Student: What surface does this 86-residue minibinder cover on its target, the tyrosine recombinase XerC from Erysipelotrichales?

The target is: MRCIEAIREFKTYLTLEKGRSENTVISYIDDLTQLMDYLHKEMIEEITQEDISSYLAYGHDHYSASSMQRKMVAFRQFSKYLMREGIMTTNMMEAFDLPKQSEKLPETVSLQEVAQVLASITGDEPVDHRDACMIALLINSGLRVSEMVHLKVSDVNFHARTLDVIGKGDKERIIPLDEITLKQIKNYLYNDRPELNKEGSLLLFVGKYGKPISRENFYRILNNRAQASGVKTHFTPHKLRHTFATTLLEENADLRSIQELLGHSDISTTTIYTHVNHAKIKKDYTKYHPGSKRRT

The starting binder is: MNKEKLEKVIAYVEKHKDEFKEIIEKNEGNVDKALDELHAFVDDQGELDDYEVYGILELEFEDYVEDGEDTYEGFIEFLKEKLEEL

Predicted starting complex, target first:
């Protein structure tokens, strides 16, 4: 693809899909045009990391620090766009990602705190077992709340030991589940869900009389269960996803496998489900996940 | 979604425009980093002690940034559009 054509398509993307302001769009396009004028490359695929390094060195002598920072933002956004659309298979900005600054972090949720919350759910009512199952599924799969509350019974494949998830933009991914999590889902499905599902919903997790559980209702459920357990940390679904991802990284799980499990939009657009071996994902998940059956 | 609680979310985001602008625009569509910074700010401030208001803020913010949206002004319009649907 010609560089000028790629910039025009990116301009259209920023304007129509992203709804960016006219000033922001003009600024990004000007920065990209200056880069292309420096490189003298006709085809986008000809741009190398050395080309970017040369421009950054040139820019340090010719632009202010704040101007260079704005250019780096534009170049990263452009590179992400090119990869998302399949125009490039490599990130031309990969070597130039800014190191994450050491910052004061938010409160984090530990696996011990999650275990305390789950252990505190001692009631034997169907809603108690449902709530425990939902929380356990989040910490062991990294699902978003929106994904979990829209799960159907048919999305659980007990034979393959997988969960079929439809994320933002109707993008599918397959999550392997460990045997403990699957057993908990099966017990809920056969022993608790029938008492709740009086209206015949196809959703896996149901509220009173088979009514859907909203994202907001689940947030309230999670917060109430966490408070009842005595944990001081404010539990949120994102903090549980963060704990899931951190646990897999600490156990040396492959970063690409983690990103696939979490359904990152930058990675999950088109290529993940066509090229990922289901058995490989399940192997990586089972090997490194702390809740696997090999760890009972 | 509770309309009154969403109005409180909008008011909070407008009150802290500079911080939300930085959180949204600095992270450049890095959803997990944006949510970490949101939590760090909101938890440190302590003004949102109503966990339903906090929950609406987190869930709608996550939705907004997951779509690759990256402007403060777009986030405010996103919230106001949801308010009009209620």
């Amino acid at each position: 693809m010609r560089c000028i054509e790629a910039i025009r398509e990116f301009k259209t993307y920023l304007t129509l899909e992203k709804g960016r302001s006219e000033n922001t769009v003009i600024s990004y396009i000007d920065d990209l045009t200056q880069l292309m004028d420096y490189l003298h490359k006709e085809m986008i695929e000809e741009i190398t990391q050395e080309d970017i390094s040369s421009y950054l060195a040139y820019g340090h002598d010719h632009y202010s620090a704040s101007s260079m920072q704005r250019k780096m933002v534009a170049f990263r956004q452009f590179s992400k766009y090119l990869m998302r659309e399949g125009i490039m298979t490599t990130n031309m900005m990969e070597a130039f990602d800014l190191p994450k600054q050491s910052e004061k972090l938010p409160e984090t949720v530990s696996l011990q705190e999650v275990a305390q919350v789950l252990a505190s759910i001692t009631g034997d009512e169907p809603v108690d077992h449902r709530d425990a199952c939902m929380i356990a599924l989040l910490i062991n799969s990294g699902l978003r709340v929106s994904e979990m509350v829209h799960l159907k019974v048919s999305d659980v494949n007990f034979h393959a030991r997988t969960l079929d998830v439809i994320g933002k933009g109707d993008k599918e991914r397959i999550i392997p589940l460990d045997e403990i999590t699957l057993k908990q889902i099966k017990n809920y499905l056969y022993n608790d869900r029938p008492e709740l599902n009086k209206e015949g919903s196809l959703l896996l997790f149901v509220g009173k009389y088979g009514k859907p559980i909203s994202r907001e209702n689940f947030y309230r459920i999670l917060n109430n269960r966490a408070q009842a357990s005595g944990v001081k940390t404010h539990f949120t679904p994102h903090k549980l996803r963060h704990t899931f991802a951190t646990t897999l990284l600490e156990e040396n799980a492959d970063l690409r496998s983690i990103q696939e499990l979490l359904g990152h939009s930058d990675i999950s657009t088109t290529t993940i489900y066509t090229h990922v071996n289901h058995a490989k994902i399940k192997k990586d998940y089972t090997k490194y996940h702390p809740g696997s059956k090999r760890r009972t | 979604m509770n309309k009154e609680k969403l109005e409180k979310v909008i008011a909070y985001v407008e009150k802290h425009k500079d911080e939300f602008k930085e959180i949204i625009e600095k992270n450049e569509g890095n959803v997990d980093k944006a949510l970490d910074e949101l939590h760090a700010f909101v938890d440190d401030q302590g003004e949102l002690d109503d966990y339903e208001v906090y929950g609406i803020l987190e869930l709608e913010f996550e939705d907004y940034v997951e779509d690759g949206e990256d402007t403060y002004e777009g986030f405010i319009e996103f919230l106001k559009e949801k308010l009009e649907e209620l």

Tutor: Binder helices 3 and 4 lie across a largely basic patch, where target Arg144, Arg215, Arg220 and Lys239 flank a stretch bearing His234, Thr236 and His238. All the structures and binding changes we discuss are computed predictions, not measurements.

Student: Each variant is built on the best design so far, the incumbent. Would Y51I tighten or loosen the starting grip?

Tutor: Neither, the prediction suggests, so the incumbent stays. On helix 4, binder Tyr51 rests against target Asn223, Gln227 and His234. The smaller isoleucine trades Gln227 for Tyr219, and in the shifted pose binder Glu62 forms a salt bridge with target Arg144. The aromatic ring seems dispensable.

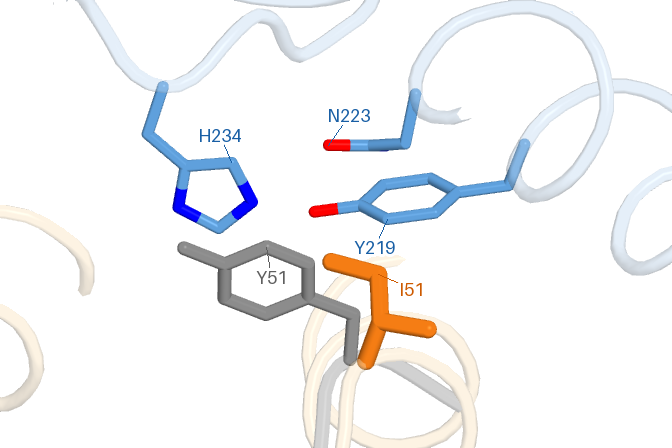
Y51I is shown with the old side chain in gray, the new one in orange, and target Tyr219, Asn223 and His234 in blue. Here and below, any dashes link polar atoms that lie close in one sampled model; the text goes by what most predictions agree on, which may be fewer bonds.

Student: Does E62W make the binder stick better?

Tutor: No, predicted binding is worse. Binder Glu62, on helix 4, only grazes target Arg144, yet with tryptophan no reliable pose emerges. An acid probably suits that basic neighborhood better than a bulky, uncharged ring.

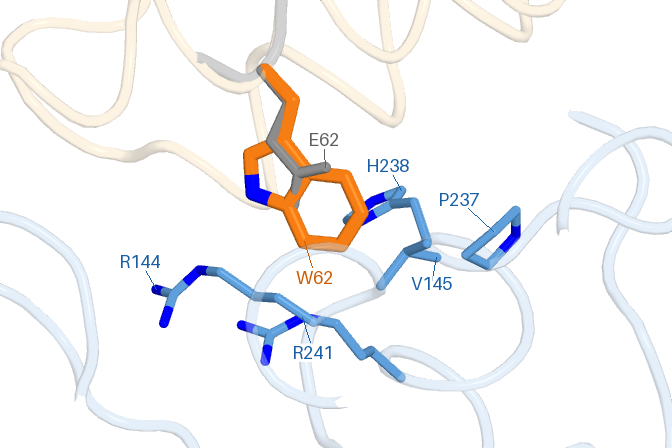
E62W is shown with target Arg144, His238 and Arg241.

Student: True or false: L35V/D36M/L59K changes binding very little.

Tutor: False; modelled binding deteriorates. Binder Leu35 and Asp36, on helix 3, meet target His238 through packing and a hydrogen bond respectively, while binder Leu59, on helix 4, lies against target Arg215 and Glu216. The variant cannot be placed with confidence. Disturbing the hold on His238 or bringing lysine near Arg215 could hurt, but the effects cannot be separated.

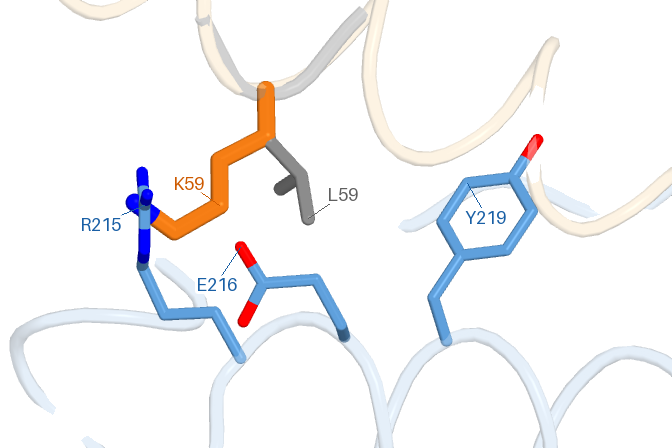
L59K is shown with target Arg215, Glu216 and Tyr219.

Student: Is D43L deleterious to binding?

Tutor: Yes, it is predicted to be. Binder Asp43, on helix 3, makes a salt bridge with target Lys239. Leucine has no charge to offer, which may be why the variant finds no dependable pose.

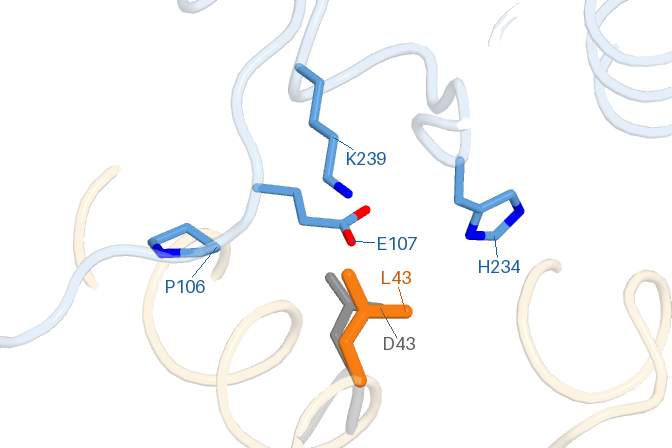
D43L is shown with target Pro106, Glu107 and Lys239.

Student: Would K26T/Y54A/D67N tighten or loosen the grip?

Tutor: Likely neither, as modelled, and the starting design remains the incumbent. Binder Tyr54, on helix 4, leans on target His234, whereas alanine only brushes it and Tyr219. Binder Lys26 on helix 2 and Asp67 on helix 4 have no lasting contacts, and their replacements just reach target Val73 and Lys168 respectively. As the pose moves, binder Asp36 gains a hydrogen bond to target His242 and binder His39 leaves target Lys239, so gains may offset losses.

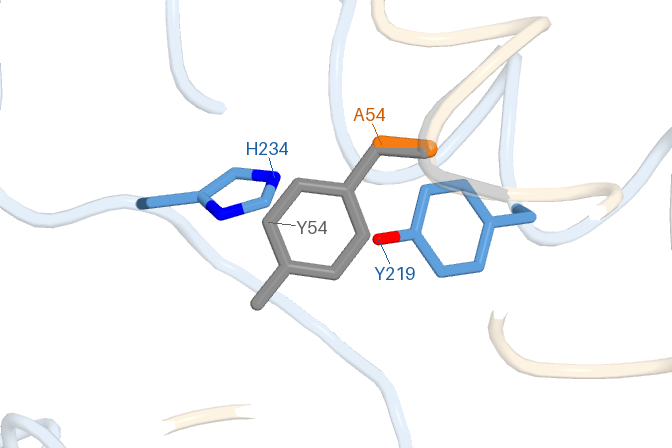
Y54A is shown with target Tyr219 and His234.

Student: Does H39F help the binder stick?

Tutor: No, computed binding stays roughly where it was, and the mutation is not kept. Binder His39, on helix 3, sits against target Thr236 and Lys239, while phenylalanine merely skims Pro106 and His238. The pose shifts and binder Asp32 loses its packing against target His238, but binder Glu58 gains hydrogen bonds to target Tyr219 and the His238 backbone, perhaps compensating.

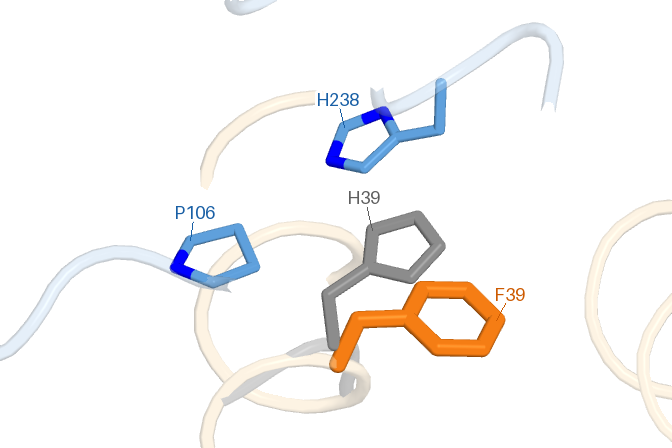
H39F is shown with target Pro106 and His238.

Student: True or false: L35H/E69Q/D70R makes little difference against the incumbent.

Tutor: False; binding is predicted to weaken, with no trustworthy pose. Binder Glu69 and Asp70 are loop residues without steady contacts, so suspicion falls on putting polar histidine where binder Leu35 meets target His238. However, the loop mutations also make the binder less negative against a basic surface.

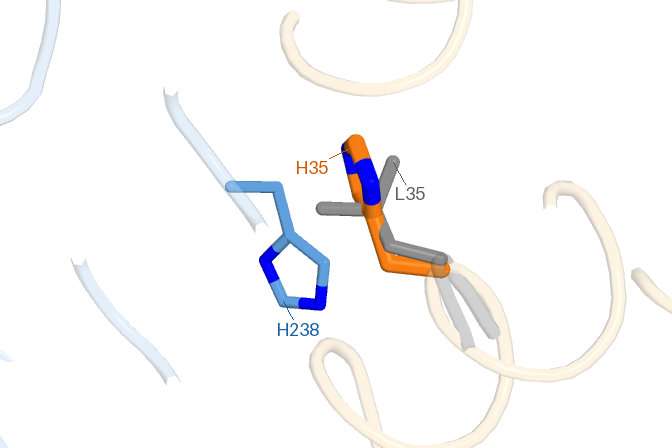
L35H is shown with target His238.

Student: Is D36I/Y51Q/Y54I deleterious?

Tutor: Yes, the prediction is unfavorable and the pose uncertain. Isoleucine cannot reproduce the side-chain hydrogen bond from binder Asp36 to target His238, and both binder tyrosines lying against target His234 disappear. Each tyrosine is replaceable in an earlier variant, which hints at Asp36, although losing both rings could also matter.

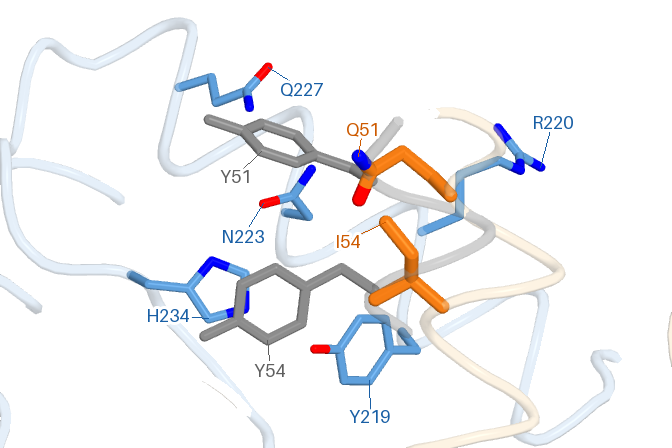
Y51Q/Y54I is shown with target Tyr219, Asn223, Gln227 and His234.

Student: Would M1Y/I56F/T71G tighten or loosen the grip?

Tutor: Loosen it, by the prediction, which gives no settled pose. Binder Met1 hardly reaches target Glu216, and neither binder Ile56 on helix 4 nor Thr71 in a loop holds the target steadily. The contacts do not explain this result.

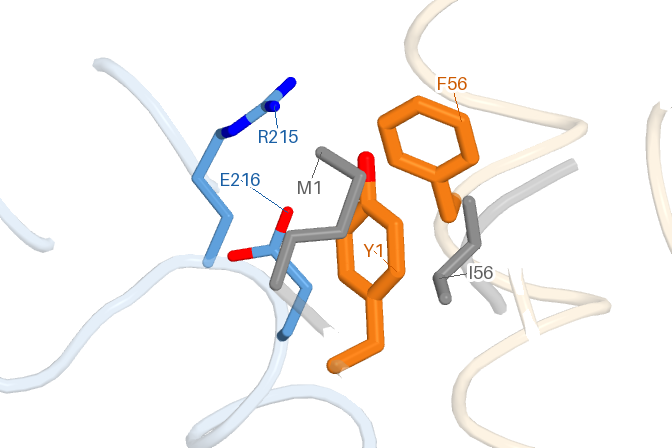
M1Y/I56F is shown with target Arg215 and Glu216.

Student: Does G55D make the binder stick better?

Tutor: Yes, predicted binding improves greatly, and this variant becomes the incumbent. On helix 4, binder Gly55 scarcely meets target Tyr219. Aspartate packs against that ring and hydrogen-bonds to target His234, so it plausibly fills unused space with a suitable polar group. Replacing glycine may also steady the helix.

The pose adjusts too. Binder Ala40 reaches target Lys104, and binder Asp43 hydrogen-bonds to the backbone of target Glu107. Meanwhile, binder His39 leaves target Thr236, and the salt bridge from binder Glu52 to target Arg220 breaks.

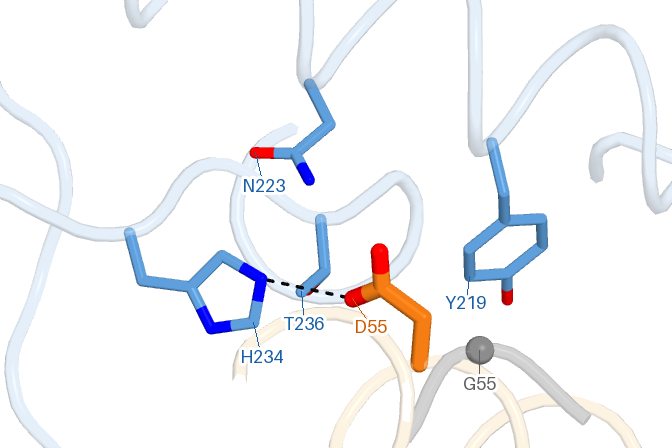
G55D is shown with target Tyr219, Asn223, His234 and Thr236.

Student: True or false: adding K21A/K33A/H39N changes binding very little.

Tutor: False; modelled binding improves, and all three mutations join the incumbent. On helix 2, binder Lys21 has no stable contact, but alanine nestles against target Arg20. On helix 3, binder position 33 has no steady partner either way, while Asn39 keeps the histidine's contact with target Lys239 and gives up His238.

In the shifted pose, binder Glu25 and Glu28 form salt bridges with target Arg20 and Lys80 respectively, and binder Lys17 hydrogen-bonds to the backbone of target Gly19. Binder Ala40 lets go of target Lys104. Removing positive charge may let helix 2 approach this second basic patch, but no single mutation can take the credit.

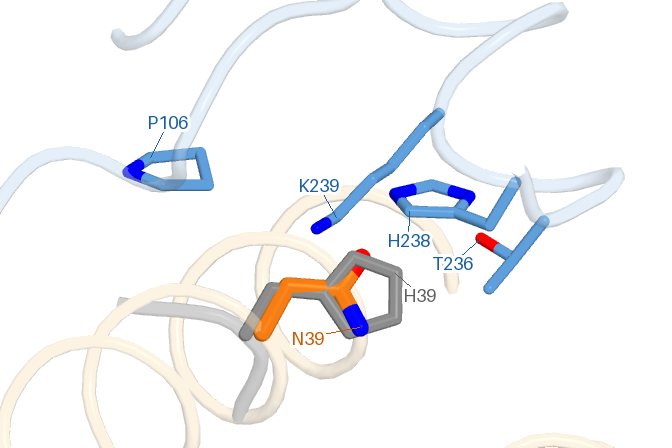
H39N is shown with target Pro106, Thr236, His238 and Lys239.

Student: Is D70N deleterious?

Tutor: No, it is predicted to be neutral, and the incumbent stands. Neither side chain at this binder loop position engages the target steadily. Some contacts elsewhere drop out at little apparent cost, including the salt bridge from binder Glu66 to target Arg144.

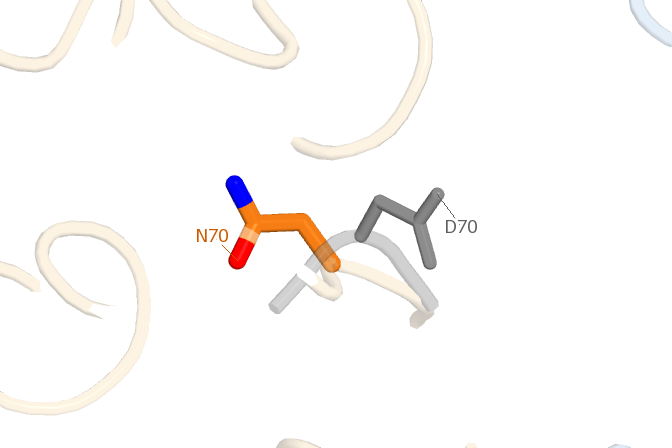
D70N is shown with no target residue close enough to draw.

Student: Would E60R tighten or loosen the grip?

Tutor: Neither is expected, so it is not carried forward. Binder Glu60, on helix 4, sits near the like charge of target Glu216. Arginine turns that into a salt bridge but lies close to target Arg215, apparently exchanging one repulsion for another. Binder Glu58 also stops packing against target His238.

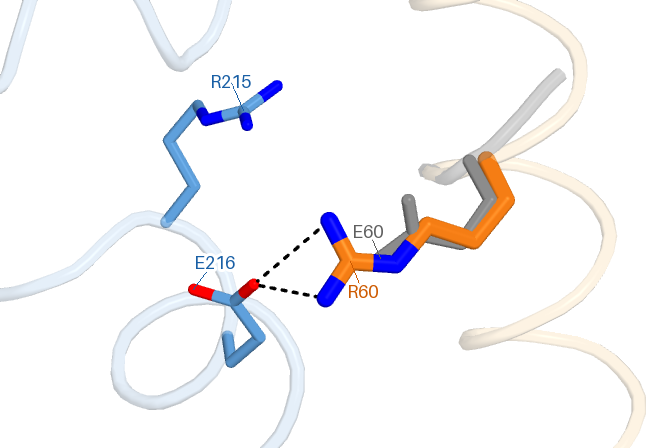
E60R is shown with target Arg215 and Glu216.

Student: Does E62I make the binder stick better?

Tutor: No, predicted binding is far worse. In the incumbent, binder Glu62 forms a salt bridge with target Arg144, whereas isoleucine only grazes Arg215 and Tyr219. Binder Asp36 and Glu58 also each lose a hydrogen bond with target His238. Together with E62W, this suggests that the acid helps seat the wider interface.

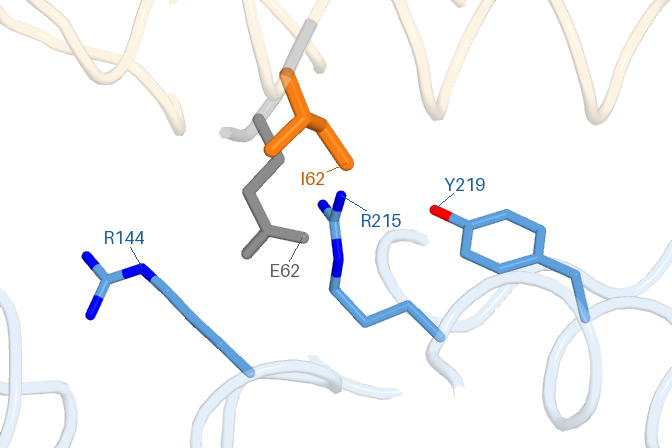
E62I is shown with target Arg144, Arg215 and Tyr219.

Student: Which design is best overall?

Tutor: The one carrying K21A/K33A/H39N/G55D, which has a confidently modelled interface and is predicted to bind far better than the start.

Its sequence is: MNKEKLEKVIAYVEKHKDEFAEIIEKNEGNVDAALDELNAFVDDQGELDDYEVYDILELEFEDYVEDGEDTYEGFIEFLKEKLEEL

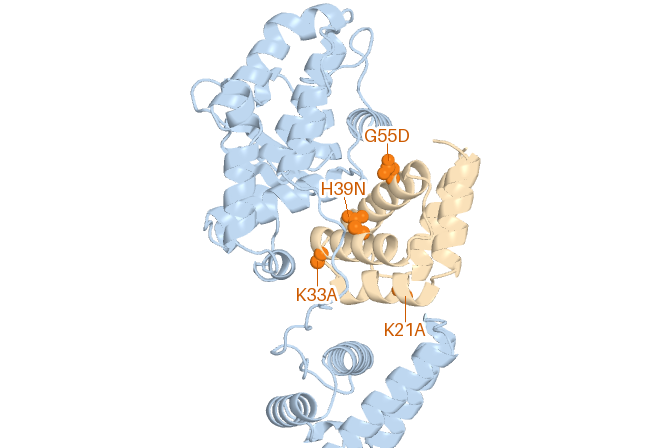
The final complex is shown with the target in pale blue, the binder in pale orange, and the K21A/K33A/H39N/G55D side chains as orange spheres.

Student: What does this target want from a binder?

Tutor: The predictions favor acids facing its basic residues, especially binder Glu62 at target Arg144 and binder Asp43 at target Lys239. At binder position 55, they favor aspartate, a short hydrogen-bonding side chain, against target Tyr219 and His234. They also favor binder Ala21, Ala33 and Asn39 as a set, with helix 2 meeting target Arg20.

The binder's nonpolar Leu35 and polar Asp36 look worth keeping beside target His238, as does its Leu59 against target Arg215 and Glu216, though that evidence comes from combined mutations. Binder positions 51, 54 and 60 appear more tolerant. Above all, the predictions argue against putting hydrophobic side chains in place of the acids at binder positions 43 and 62.